Substitutions in a minibinder against a Blastopirellula protein

A phenylalanine on a strand of the target, a carboxypeptidase regulatory-like domain-containing protein from Blastopirellula, met several side chains of the starting 63-residue minibinder. All structures and effects on binding described here were computed predictions, never measurements.

Target: MKTRKAVGLGLVALLIGTLGCTAERRLPDRIDVTGKVTLGGEPLPAGSISFSSEKDIADGMVASADIKDGQYAAKVPLGEKKVVIHSIIQTSDPAHEFMDLIPVQYNKKSTLTADVSVGNSEFDFHLTK

Starting binder: SKKERAEQLIRLIKYFLRQGDDLSDEKKRGMKRILRILEERGEEIDDIMLDRFRHAVIRFYSQ

A model of the two together, with the target as the first chain:
């Protein structure tokens, strides 16, 4: 009866499998980031938000999401990010077909930041007009 | 619909290009590339790619 040789091989395979599991403790590349956006004290009805770093721009990994009813959700790479917010609306004026409701201090001149980490993934932005 | 959203993005790109304020040539080229794709192949663009194009256009304008 030759079945005892197979038992030894099975134990070796189990040890290899457990070593593979320890590699799962690495930090995720991107995490879920959520938050609220207000403008002048009211939830921003519609807009866009982006999270970037110099590395993210170089890698093509800039994270963007829509803002809906004052809330957003995005998958964002870890690290310190510059945050840019827009709310571009279409108008009925043919000379000014579009306008941005968000002041330039929160987009073209933004100093908004978020330090994205596993324990720090909710960021609210209360913007003034 | 997807077609309406693509047409709205086409209008937005054309508006940004007409404004011309402080847009670098590189950003203008990026916007024009997206515009060409939308006008020539807009029916082939899925919702995910359309959203990526819209966010990219907004980022180009913000720079």
């Amino acid at each position: 009866m030759k079945t005892r040789k197979a038992v030894g091989l099975g134990l070796v395979a189990l040890l290899i499998g457990t070593l593979g599991c320890t590699a799962e403790r690495r930090l995720p590349d991107r995490i879920d980031v959520t938050g609220k956006v207000t403008l002048g004290g009211e939830p921003l009805p519609a807009g866009s938000i982006s999270f970037s770093s110099e590395k993210d721009i170089a890698d093509g990994m800039v994270a963007s999401a829509d803002i809906k009813d004052g809330q957003y959700a995005a998958k964002v790479p870890l690290g310190e990010k510059k945050v840019v917010i827009h709310s571009i609306i279409q108008t009925s004026d043919p000379a000014h077909e579009f306008m941005d409701l968000i002041p330039v201090q929160y987009n073209k001149k933004s100093t908004l930041t978020a330090d994205v980490s596993v324990g720090n993934s909710e960021f609210d932005f209360h913007l003034t007009k | 619909s997807k077609k309406e959203r693509a047409e709205q993005l086409i209008r937005l790109i054309k508006y940004f290009l007409r404004q011309g304020d402080d847009l670098s040539d590189e950003k203008k080229r990026g916007m024009k590339r997206i515009l060409r794709i939308l006008e020539e192949r807009g029916e082939e663009i899925d919702d995910i790619m359309l959203d990526r194009f819209r966010h990219a256009v907004i980022r180009f304008y913000s720079q």

That phenylalanine, target F98, lay against R11, L12 and Y15 of binder helix 1, while binder R11 and R18 formed salt bridges with target E97. Helix 3 ran across the target's strands near D66 and H86. Every substitution was made in the binder and compared with the baseline, the best design up to that point.

1. When it came to L12Y, predicted binding got worse. In helix 1, leucine had packed on target F98. Tyrosine instead met target S48, H86 and I88 and hydrogen-bonded to the H86 backbone, with the binder in a different pose. The larger side chain may not have fitted the original arrangement.

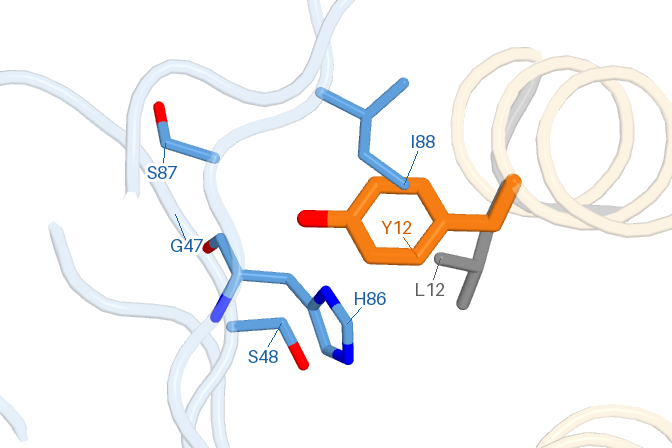
L12Y (old side chain gray, new orange) near target S48, H86 and I88 (blue), with the old binder laid onto the new pose. Here and below, any dashes link polar atoms that lie close in one sampled model; the text counts only contacts that most of the models share.

2. The R54I variant was predicted to bind far less tightly than the baseline. This helix 3 arginine had formed a salt bridge with target D66, and without it no reliable pose emerged. Short, uncharged isoleucine cannot pair with a carboxylate, suggesting that the bridge helped anchor the helix.

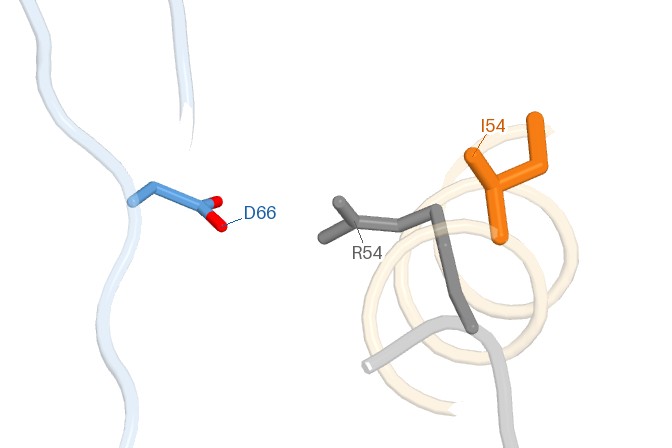
R54I with target D66.

3. R59F made a better predicted binder and became the baseline. In helix 3, arginine had touched target V62 and hydrogen-bonded to target S64. Phenylalanine gave up that bond but packed against target S52, I57 and V62. This largely nonpolar patch probably suited a ring better than a charge.

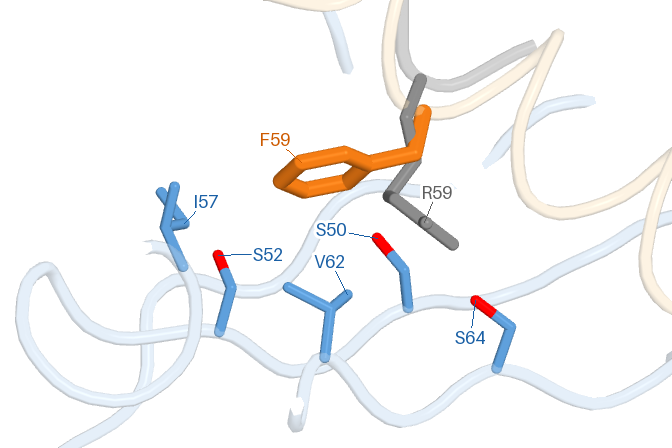
R59F among target S52, I57, V62 and S64.

4. With F59E, predicted binding fell sharply. Glutamate kept only target V62 from the ring's patch, and binder I58 also lost touch with target I88. Both charged residues tried at 59 had trailed phenylalanine, consistent with a preference for hydrophobic bulk.

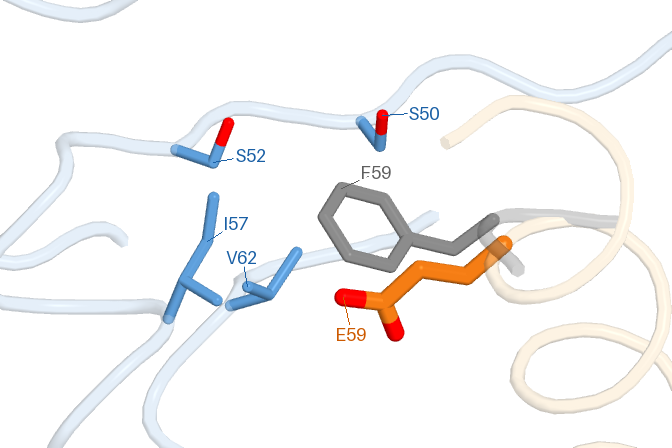
F59E beside target S52, I57 and V62.

5. The I58F/Y61N variant was expected to bind much more weakly than the baseline. In helix 3, I58 had packed on target H86 and I88; phenylalanine lay against S48 and I88, with a backbone hydrogen bond to H86. Y61 had rested on target K108, which the shorter asparagine hardly reached. Crowding at 58 or lost packing at 61 could have been responsible.

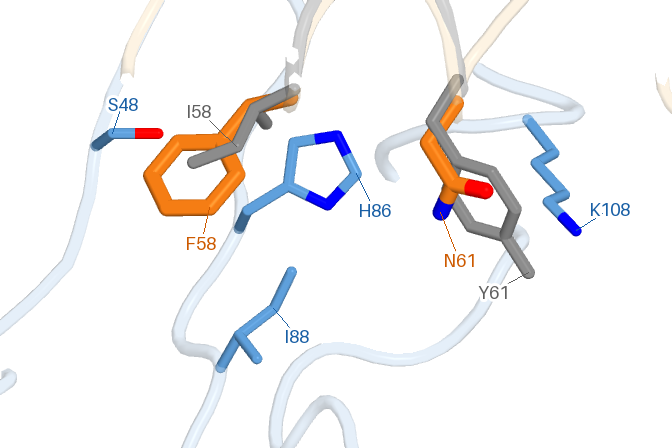
I58F/Y61N with target S48, H86, I88 and K108.

6. S62Q yielded a poorer predicted binder. The serine, near the end of helix 3, had hydrogen-bonded to target H86, whereas glutamine merely leaned against it. A small hydroxyl may have fitted this spot better than a long amide.

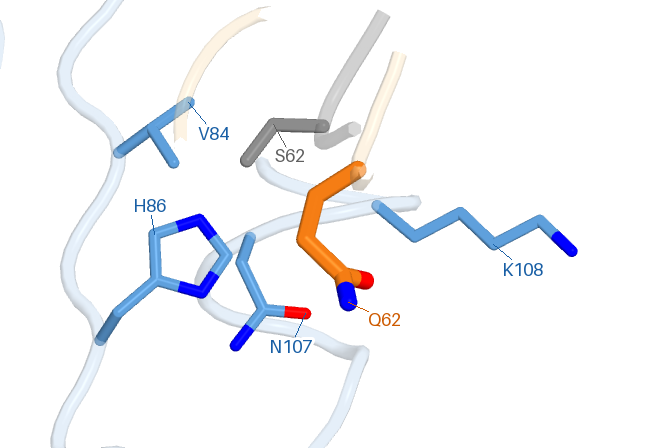
S62Q near target V84, H86 and K108.

7. For Q8K/H55N, modelled binding got far worse. Q8 in helix 1 had hydrogen-bonded to target Q90, while lysine only grazed Q90 and F98. H55 in helix 3 had packed on target S64 and A65 and hydrogen-bonded to D66; asparagine kept just the S64 contact. This variant alone could not show which loss mattered.

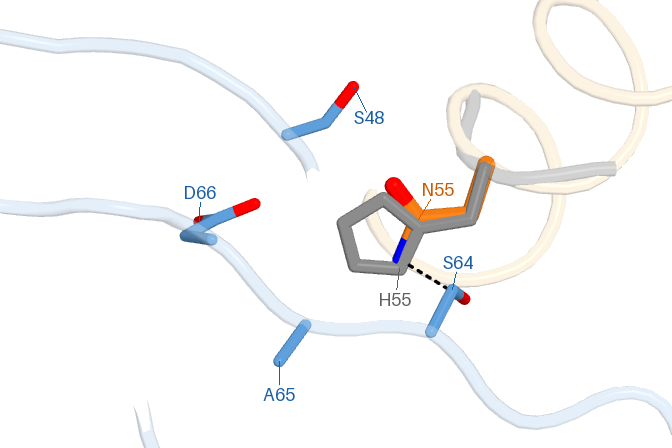
H55N with target S64, A65 and D66.

8. The Q8Y/I58Q variant was predicted to bind about as tightly as the baseline and was not carried forward. Tyrosine traded the hydrogen bond to target Q90 for packing on Q90 and F98. Glutamine at 58 still touched target I88 and made hydrogen bonds to S48 and, through backbone, to H86. Binder S62 also reached target N107. The substitutions may each have been neutral, or may have offset one another.

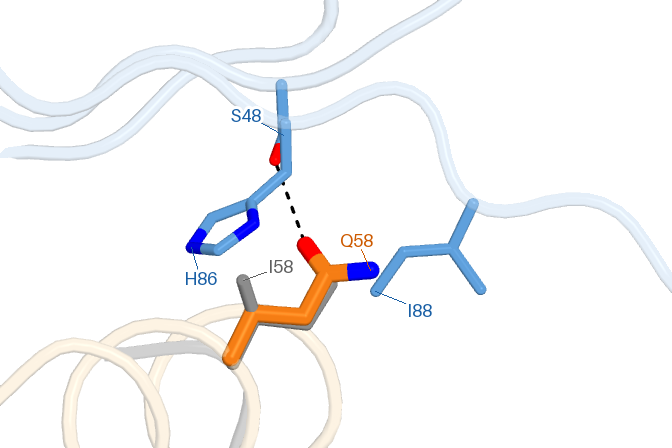
I58Q among target S48, H86 and I88.

9. Y15V/S62E was a much worse predicted binder, with no dependable pose. Y15 in helix 1 had packed on target F98 and hydrogen-bonded to its backbone, which valine's side chain, lacking a hydroxyl, cannot do. Glutamate displaced the serine that had bonded to target H86. Either substitution, or both, could have unsettled the complex.

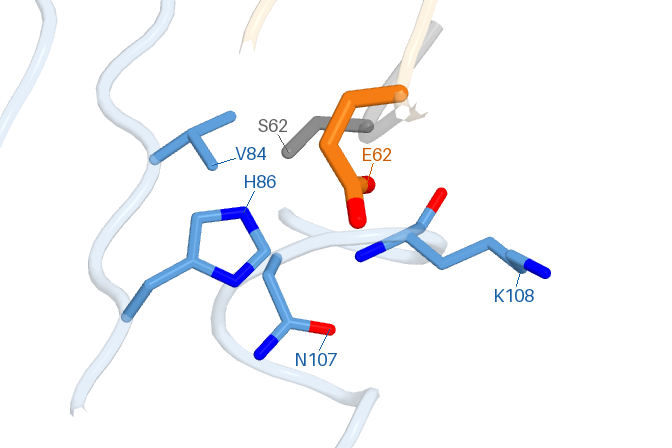
S62E near target V84, H86 and K108.

10. When it came to I58A, predicted binding declined. Alanine still touched target H86 and made a backbone hydrogen bond to it, but no longer reached I88. New contacts from binder R11 to target Q90 and binder S62 to target N107 apparently did not make up for the missing bulk.

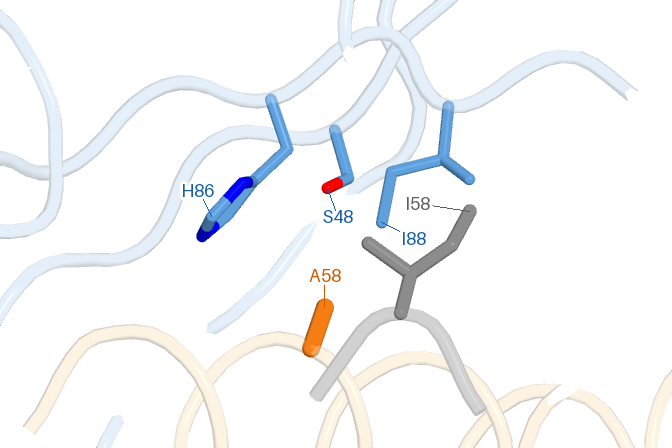
I58A beside target H86 and I88.

11. The Q8W/L23I variant was predicted to bind more tightly and became the baseline, retaining F59. Tryptophan exchanged the hydrogen bond to target Q90 for packing against target I88 and F98, nonpolar partners suited to a broad ring. Loop position 23 made no lasting target contact as leucine or isoleucine. W8 was thus the likelier cause, although neither substitution was tested alone.

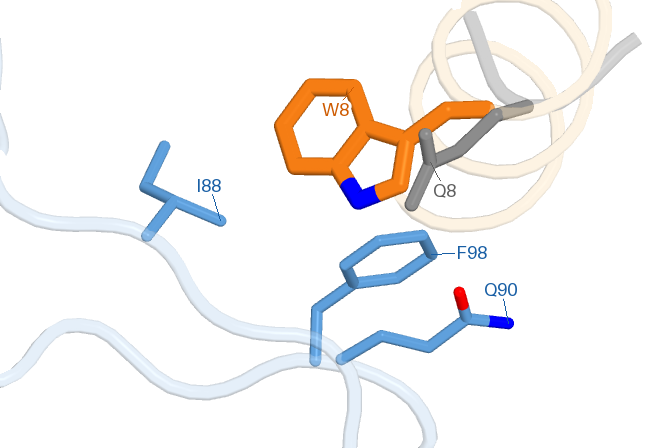
Q8W with target I88, Q90 and F98.

12. S62E by itself gave a worse predicted binder. In this baseline, serine only brushed target V84, H86 and K108. Glutamate packed on V84, N107 and K108 and hydrogen-bonded to H86 and the K108 backbone, while binder F59 lost target S52. The added contacts did not explain the decline; a longer side chain may have disturbed the helix's fit.

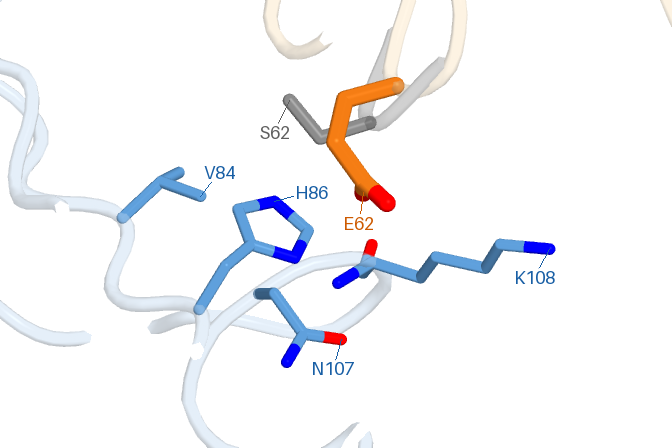
S62E among target V84, H86, N107 and K108.

13. With D51N/H55N, expected binding dropped steeply. In helix 3, D51 had sat near the like charge of target D66, and asparagine removed that pairing without making a stable contact. N55 again lost target A65 and D66, keeping S64. Any relief from repulsion seemed to be outweighed.

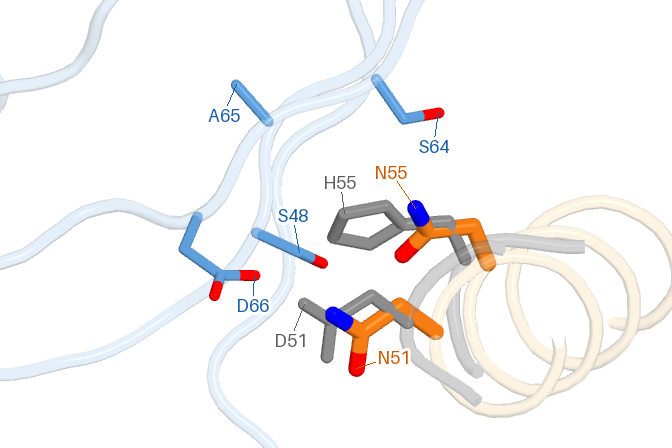
D51N/H55N with target S64, A65 and D66.

14. The E7R/H55N variant was computed to bind far less tightly than the baseline. Position 7 in helix 1 had no persistent target contact with either charge. N55 once more touched only target S64, and binder Y15 lost its hydrogen bond to the backbone of target F98. Suspicion fell on the recurring H55N.

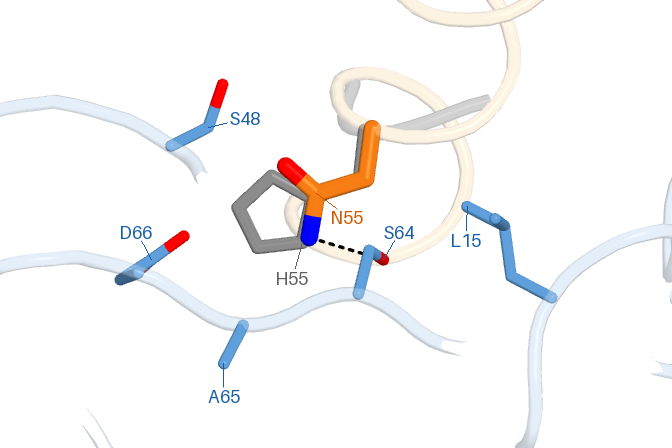
H55N near target S64, A65 and D66, with the old binder laid onto the new pose.

15. H55N alone made a far worse predicted binder. Asparagine kept target S64 but lost the packing on A65 and the hydrogen bond to D66. Histidine's ring probably supplied reach and a donor together. This substitution was enough for a large loss, so the earlier pairs said little about Q8K, D51N or E7R.

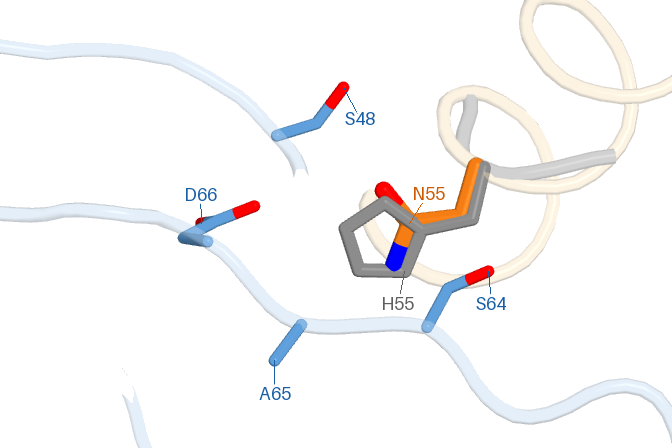
H55N beside target S64, A65 and D66.

16. For H55N/I58L, predicted binding again got much worse, and the pose shifted. N55 packed on and hydrogen-bonded to target S64 but still missed A65 and D66. Leucine kept target H86 and lost the I88 contact that isoleucine had made. It did not rescue H55N, and its own effect remained unclear.

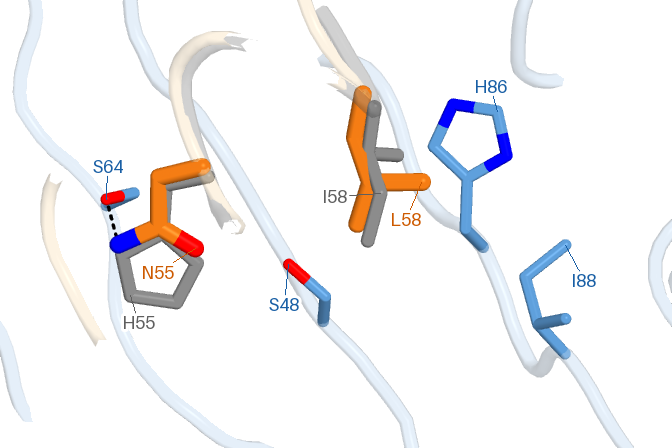
H55N/I58L with target S64, H86 and I88, with the old binder laid onto the new pose.

The best design overall was variant 11, carrying Q8W/L23I/R59F. It was predicted to bind far better than the starting design, with a confidently modelled interface.

Final binder: SKKERAEWLIRLIKYFLRQGDDISDEKKRGMKRILRILEERGEEIDDIMLDRFRHAVIFFYSQ

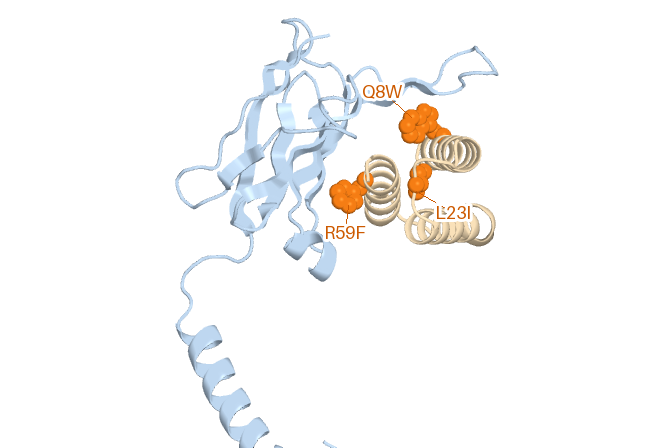
The final complex, with the target pale blue, the binder pale orange and the Q8W/L23I/R59F side chains as orange spheres.

For this target, the predictions favored aromatic side chains on the nonpolar patches: binder F59 on target I57 and V62, and probably binder W8 on target I88 and F98. At target D66, they favored keeping the binder's R54 salt bridge and H55 hydrogen bond. They also favored leucine over tyrosine at binder position 12, more bulk than alanine at 58, and a small serine at 62. Binder Y15 on target F98, Y61 on target K108 and R18 on target E97 stayed in the interface, though none was tested alone. The substitutions to avoid were those that removed a partner of target D66, put charge at binder position 59 or lengthened the side chain at 62, even when they added contacts.